# Substitutions in a minibinder against an IS200/IS605 family transposase

Target, a bacterial IS200/IS605 family transposase: MAQTLTKVYIYVVFSTKNRDDLIAPEFEKELFAYIGGVLRKHNSVLIAANGTENHVHLLISQSKNISLSDLLRELKKASSLWIKTKNSVFKNFQWQAGFGAFSIGQSQIETVMNYIAGQKEHHRTELFEDEYRKFLQKYEVDFDEQYFLD

Starting minibinder, 93 residues: DSVRVRVLRLEPDYAEFLVEVKKDGERYAFIIKANIGREPKSGYPKAVIRAYEISKETGELREVGSAELEAEEITPAMLLAHGLLIIRLYLNQ

The binder's fifth strand pairs with the target strand running from Phe99 to Ser103. Its helix lies against target Phe102, Val112 and Tyr132, while Glu39 and Lys41 of the binder face target Asp70 and Arg73. All structures and binding effects described here are computed, and none is measured. Substituted residues always belong to the binder.

## Arg4 to Lys, Glu72 to Asn

Lysine in place of Arg4, with asparagine in place of Glu72, is predicted to make the binder less sticky. Originally, Arg4 forms a salt bridge with target Asp142 and Glu72 rests on target Ala97. The candidate has no reliable pose, so the fate of these contacts is unknown.

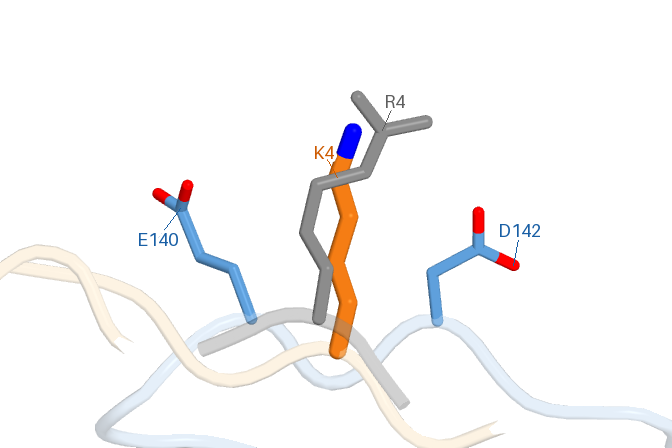
Lysine in place of Arg4 near target Glu140 and Asp142, with the old side chain gray, the new one orange and target residues blue. The close-ups each come from a single predicted structure, whose polar contacts are dashed; the description keeps to bonds found in a majority of the models.

## Tyr44 to Gln, Glu68 to Ser

Against the starting design, glutamine in place of Tyr44 with serine in place of Glu68 is expected to lose on binding. Position 44 still touches target Ala97, and position 68 keeps its backbone hydrogen bond to target Ala101. Binder Glu70, however, loses contact with target Gly98, perhaps reflecting looser packing along the strand.

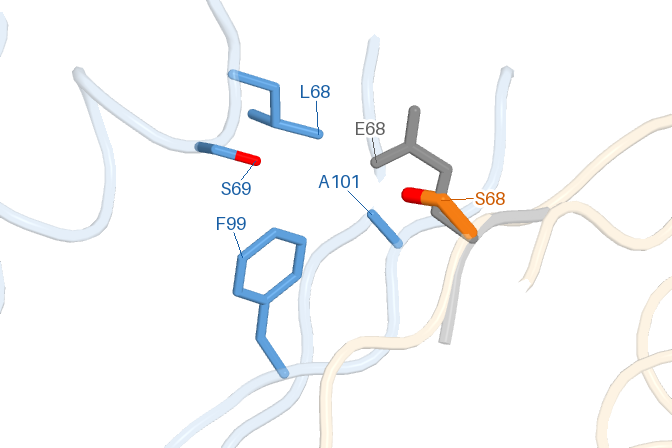
Serine in place of Glu68, with target Leu68, Ser69, Phe99 and Ala101.

## Ala67 to Gly, Glu70 to Phe

Much weaker binding is computed for glycine in place of Ala67 with phenylalanine in place of Glu70, and no dependable pose emerges. Glycine removes the methyl group that meets target Phe102, while phenylalanine cannot make glutamate's hydrogen bond to target Ser69. Either could unsettle the strand pairing.

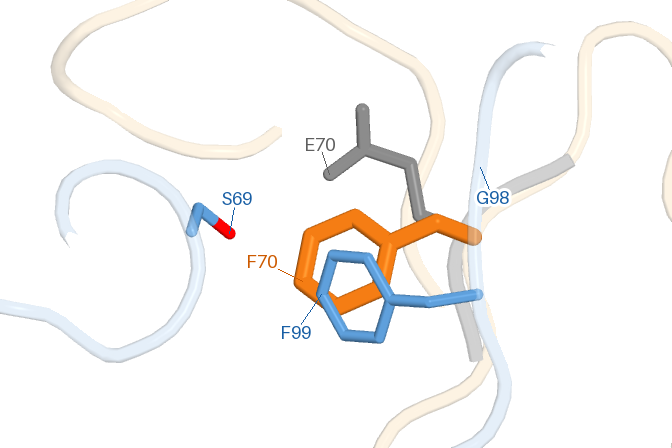
Phenylalanine in place of Glu70, overlaid on the earlier pose beside target Ser69, Gly98 and Phe99.

## Glu68 to Ile, Leu85 to Val

Isoleucine in place of Glu68, with valine in place of Leu85, seems to help predicted binding. Isoleucine, a good strand former, keeps the backbone bond to target Ala101 and adds plausibly useful nonpolar contact with target Phe99. Valine retains target Phe102 but no longer reaches Tyr132. The pose shifts, and binder Arg88 gains a salt bridge to target Glu126. This candidate becomes the current lead.

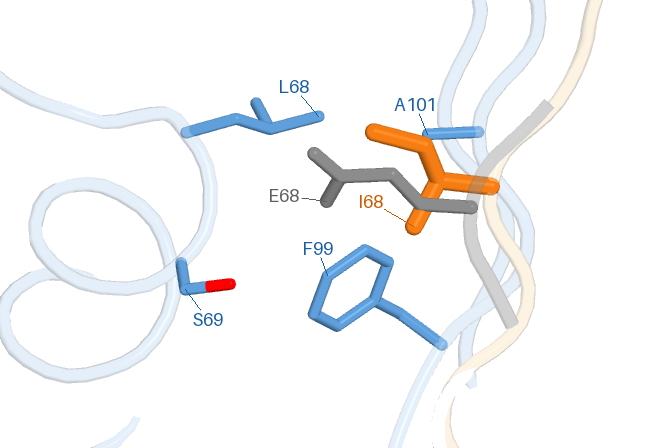
Isoleucine in place of Glu68, with target Leu68, Ser69, Phe99 and Ala101.

## Phe17 to Tyr, Lys41 to Arg

With tyrosine in place of Phe17 and arginine in place of Lys41, modelled binding is essentially unaltered. Arginine preserves the salt bridge to target Asp70 and the like-charge encounter with target Arg73. In a shifted pose, position 17 leaves target Phe135 and binder Arg88 loses its bridge, at little apparent net cost. The lead stands.

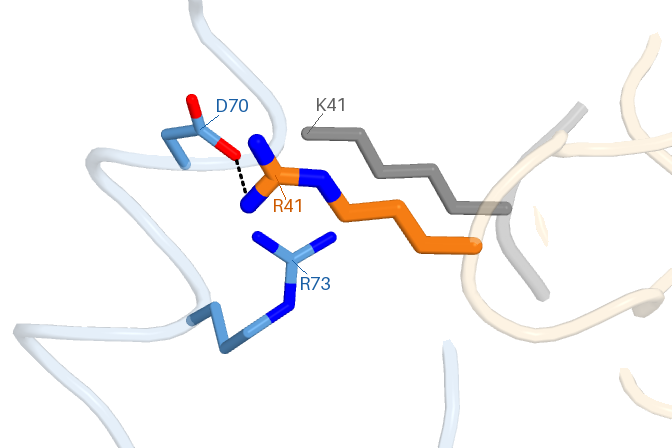
Arginine in place of Lys41, facing target Asp70 and Arg73.

## Phe17 to Tyr, His82 to Val

Tyrosine in place of Phe17, now with valine in place of His82, lowers predicted stickiness. Histidine touches target Phe102 and Tyr147, whereas valine reaches only Phe102. The pose shifts, and binder Arg88 trades target Glu126 for Glu131. Tyr17 again leaves target Phe135, but its earlier tolerance points tentatively to valine as the cause.

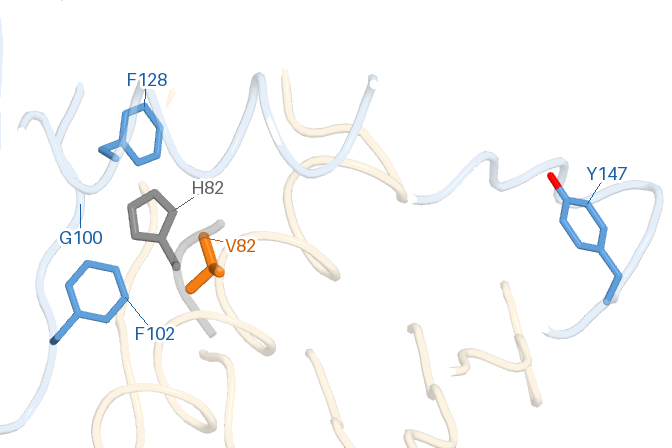
Valine in place of His82, among target Gly100, Phe102, Phe128 and Tyr147.

## Ala67 to Val, Leu84 to Lys

Against the current lead, valine in place of Ala67 with lysine in place of Leu84 is predicted to lose heavily on binding. The candidate cannot be placed with confidence. Valine may crowd target Phe102, and lysine brings charge where leucine lies against target Phe128 and Phe148.

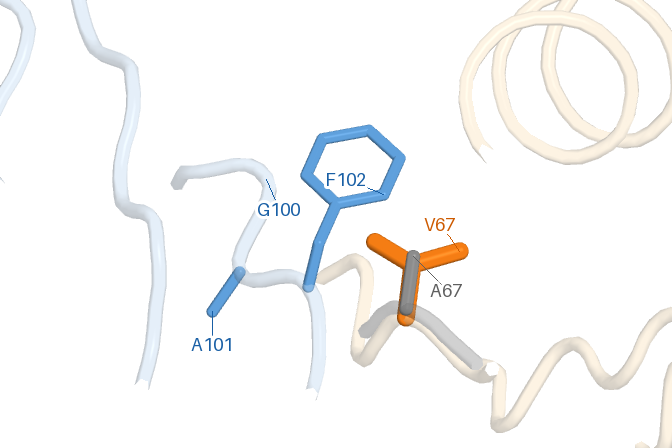
Valine in place of Ala67, beside target Gly100, Ala101 and Phe102.

## Asp1 to Tyr, Leu89 to Lys

Tyrosine in place of Asp1 with lysine in place of Leu89 gives far weaker computed binding. Asp1 only grazes target Leu127, but Leu89 sits against target Val112, where burying a charge would be costly. Without a trustworthy pose, this explanation remains an inference.

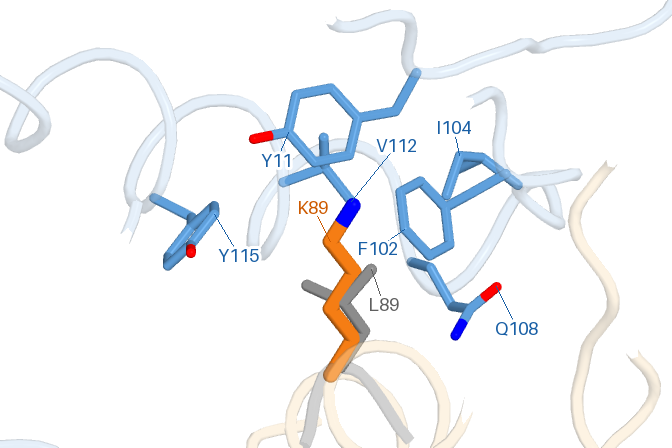
Lysine in place of Leu89, overlaid on the earlier pose near target Tyr11, Ile104, Val112 and Tyr115.

## Val3 to Ile, Leu89 to Arg

Isoleucine in place of Val3, with arginine in place of Leu89, seems to hurt predicted binding severely. Again the pose is uncertain. Isoleucine is a conservative change where valine meets target Leu127, Phe128 and Glu131, so suspicion falls on the positive charge introduced beside target Val112.

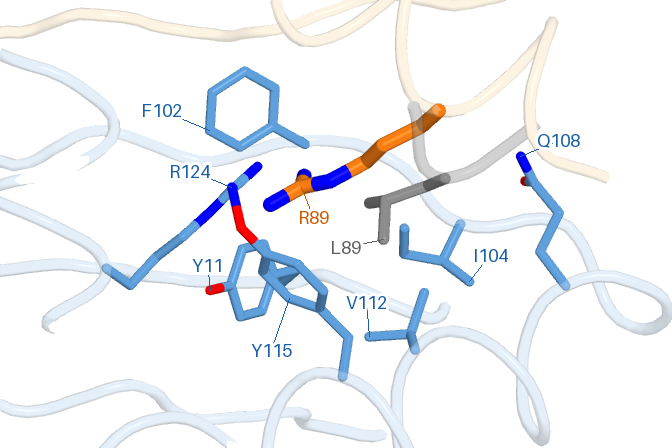
Arginine in place of Leu89, near target Tyr11, Ile104, Val112 and Tyr115.

## Ala67 to Asp, Ala71 to Arg

With aspartate in place of Ala67 and arginine in place of Ala71, modelled binding falls sharply and no firm pose remains. The alanines respectively contact target Phe102 and brush target Ala97 and Gly98. Larger, charged side chains may fit poorly so near the paired backbones.

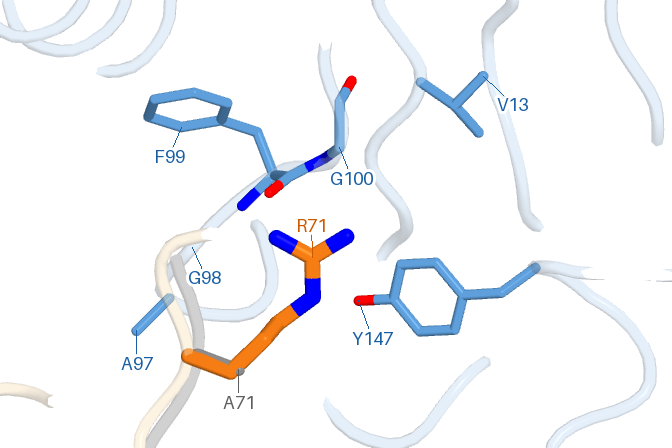
Arginine in place of Ala71, overlaid on the earlier pose near target Ala97, Gly98 and Phe99.

## Glu39 to Asp, Arg88 to Tyr

Aspartate in place of Glu39, with tyrosine in place of Arg88, is predicted to make the binder stickier. Glu39 merely skims target Ser69, whereas aspartate forms a salt bridge with target Arg73. Tyrosine keeps contact with target Tyr115 but gives up arginine's hydrogen bonds, its Glu126 bridge and its Phe128 contact, so more contacts need not be better. Binder Gln93 regains a hydrogen bond to target Ser107. Both substitutions enter the current lead.

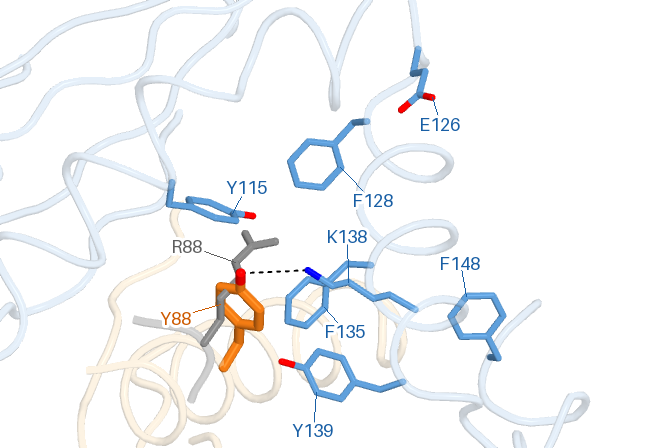
Tyrosine in place of Arg88, with target Tyr115, Glu126, Phe128 and Phe148.

## Leu80 to Arg, Ala81 to Ile

With arginine in place of Leu80 and isoleucine in place of Ala81, the candidate is predicted to bind less well than the current lead. Arginine newly reaches target Phe143, and isoleucine keeps alanine's contact with target Tyr132. The added bulk may displace the helix: the pose shifts, and binder Ser66, Tyr88 and Leu89 lose contacts with target Ser103, Tyr115 and Val112, respectively.

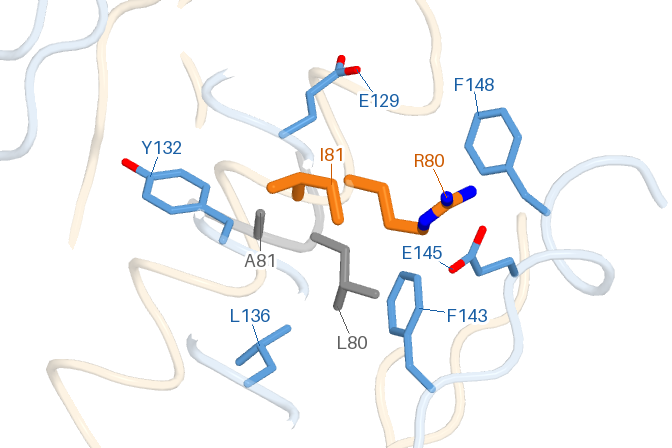
Arginine in place of Leu80 and isoleucine in place of Ala81, near target Tyr132, Leu136 and Phe143.

## Tyr44 to Trp, Tyr88 to Trp

Weaker binding is computed for tryptophan in place of both Tyr44 and Tyr88. Position 44 still touches target Ala97, but position 88 exchanges target Tyr115 for Thr111, Phe135 and Tyr139. The binder shifts and its Leu89 leaves target Val112, suggesting that the larger ring disturbs useful helix packing.

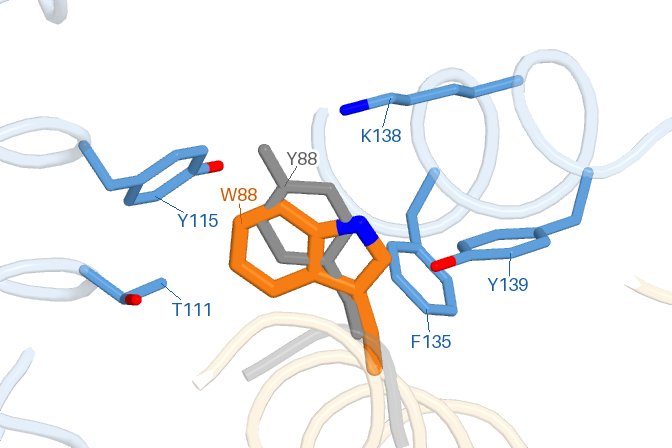
Tryptophan in place of Tyr88, among target Thr111, Tyr115, Phe135 and Tyr139.

## Ile68 to Lys, Ile86 to Phe

Lysine in place of Ile68, with phenylalanine in place of Ile86, seems very damaging to predicted binding and leaves the pose unresolved. Lysine puts charge where isoleucine covers target Phe99, while phenylalanine may be too large for the space against target Phe102.

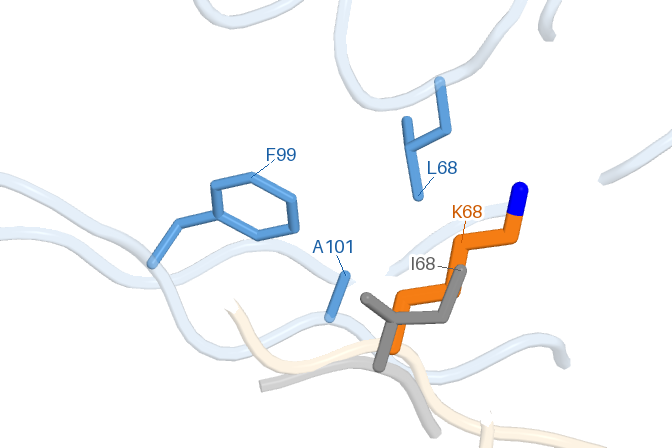
Lysine in place of Ile68, with target Leu68, Phe99 and Ala101.

## Ala67 to Ile, Leu84 to Tyr

With isoleucine in place of Ala67 and tyrosine in place of Leu84, modelled binding is greatly reduced, without a credible pose. Leu84 has no persistent target contact in the current lead, whereas Ala67 meets target Phe102. Every replacement of this alanine, smaller or larger, fares badly, suggesting a close fit, although none is tested alone.

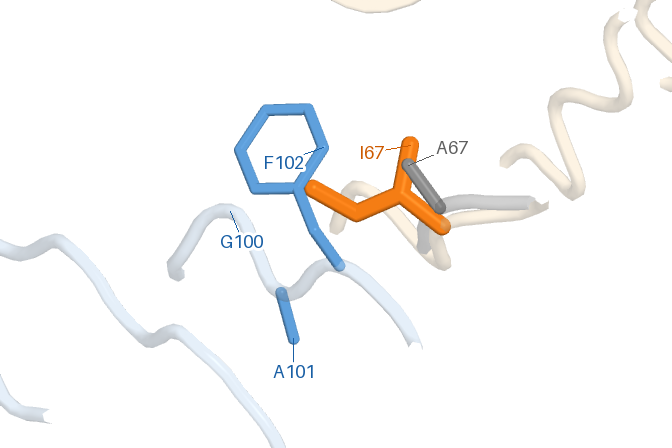
Isoleucine in place of Ala67, overlaid on the earlier pose beside target Gly100, Ala101 and Phe102.

## Lys41 to Gln, Leu89 to Phe

Glutamine in place of Lys41, with phenylalanine in place of Leu89, raises predicted stickiness. Leucine touches only target Val112, while phenylalanine also reaches Tyr11, Ile104 and Tyr115, apparently filling a hydrophobic pocket. Glutamine gives up the bridge to target Asp70 but replaces the like-charge encounter with Arg73 by a hydrogen bond. Binder Asp39 loses its bridge, and binder Leu84 gains contact with target Tyr132. This candidate becomes the current lead.

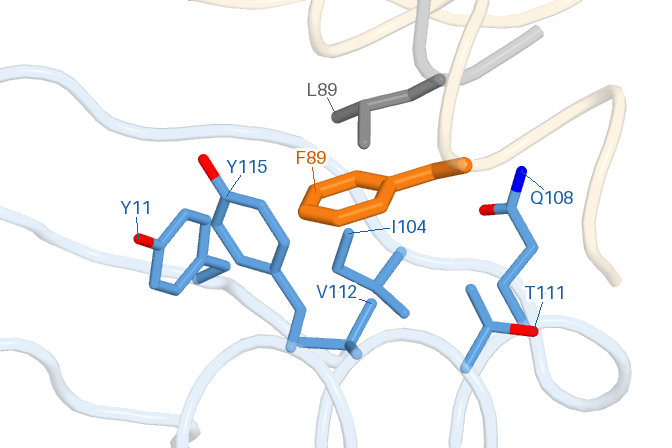
Phenylalanine in place of Leu89, among target Tyr11, Ile104, Val112 and Tyr115.

## Val3 to Phe, Val7 to Pro

Against the current lead, phenylalanine in place of Val3 with proline in place of Val7 is expected to tie on binding. Neither valine touches the target consistently. Phenylalanine adds packing against target Phe135, Tyr139 and Val141 and backbone bonds to Tyr139 and Asp142, while proline meets target Tyr147. These new contacts leave the tie unexplained, and neither substitution is kept.

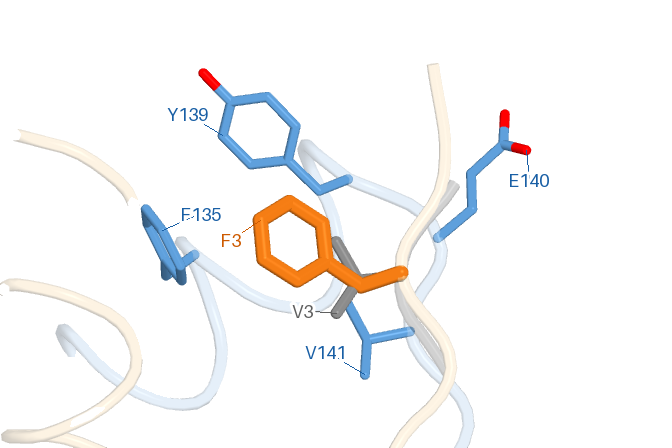
Phenylalanine in place of Val3 near target Phe135, Tyr139 and Val141, with the old binder overlaid on the new pose.

## Asp39 to Glu, Gln41 to Lys

Computed binding is about the same with glutamate in place of Asp39 and lysine in place of Gln41, both reversions. Glutamate just brushes target Ser69, and lysine trades the hydrogen bond to target Arg73 for a bridge to Asp70. The lead is retained, and the tie suggests that its earlier gains owe more to Tyr88 and Phe89.

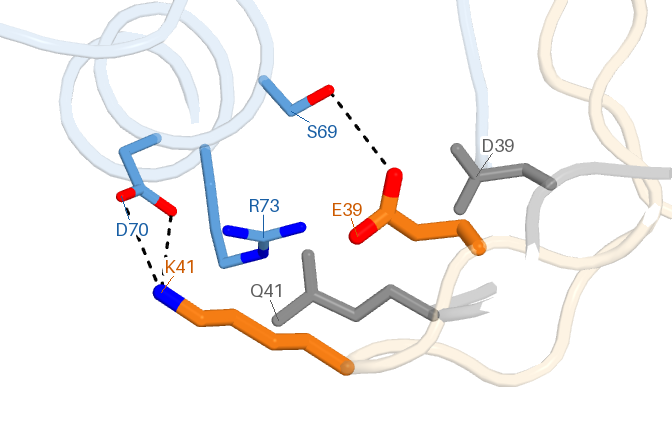
Glutamate in place of Asp39 and lysine in place of Gln41, facing target Ser69, Asp70 and Arg73.

## What the target asks of a binder

The best design carries Asp39, Gln41, Ile68, Val85, Tyr88 and Phe89. It has a confidently modelled interface and is predicted to bind far better than the starting design.

Final sequence: DSVRVRVLRLEPDYAEFLVEVKKDGERYAFIIKANIGRDPQSGYPKAVIRAYEISKETGELREVGSAILEAEEITPAMLLAHGLVIIYFYLNQ

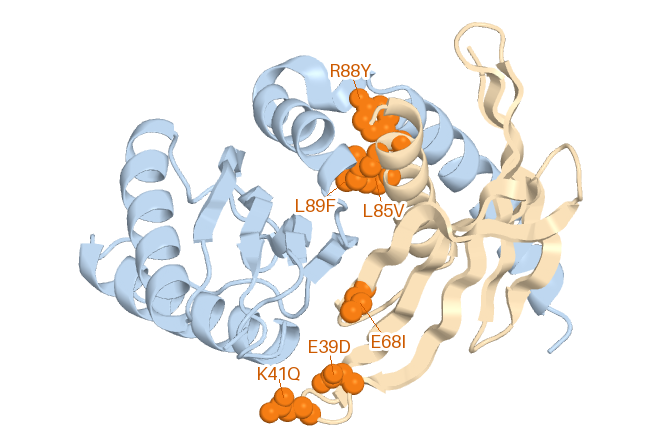
The final complex, with the target pale blue, the binder pale orange and side chains that differ from the start as orange spheres.

The predictions favor a binder strand whose positions 66, 68 and 70 pair with the backbone of target Ser103, Ala101 and Phe99, with alanine at 67 and nonpolar isoleucine at 68. On the helix, they favor His82, Val85 and Ile86 around target Phe102, a small Ala81 against target Tyr132, tyrosine at 88 against target Tyr115, and phenylalanine at 89 in the pocket beside target Val112. Binder positions 39 and 41 accept several polar combinations.

Because the substitutions come in pairs, individual preferences remain inferences. The predictions nevertheless argue against replacing Ala67, placing positive charge at 68 or 89, and adding bulk at 81, 86 or 88, where a good fit appears to matter more than extra contacts.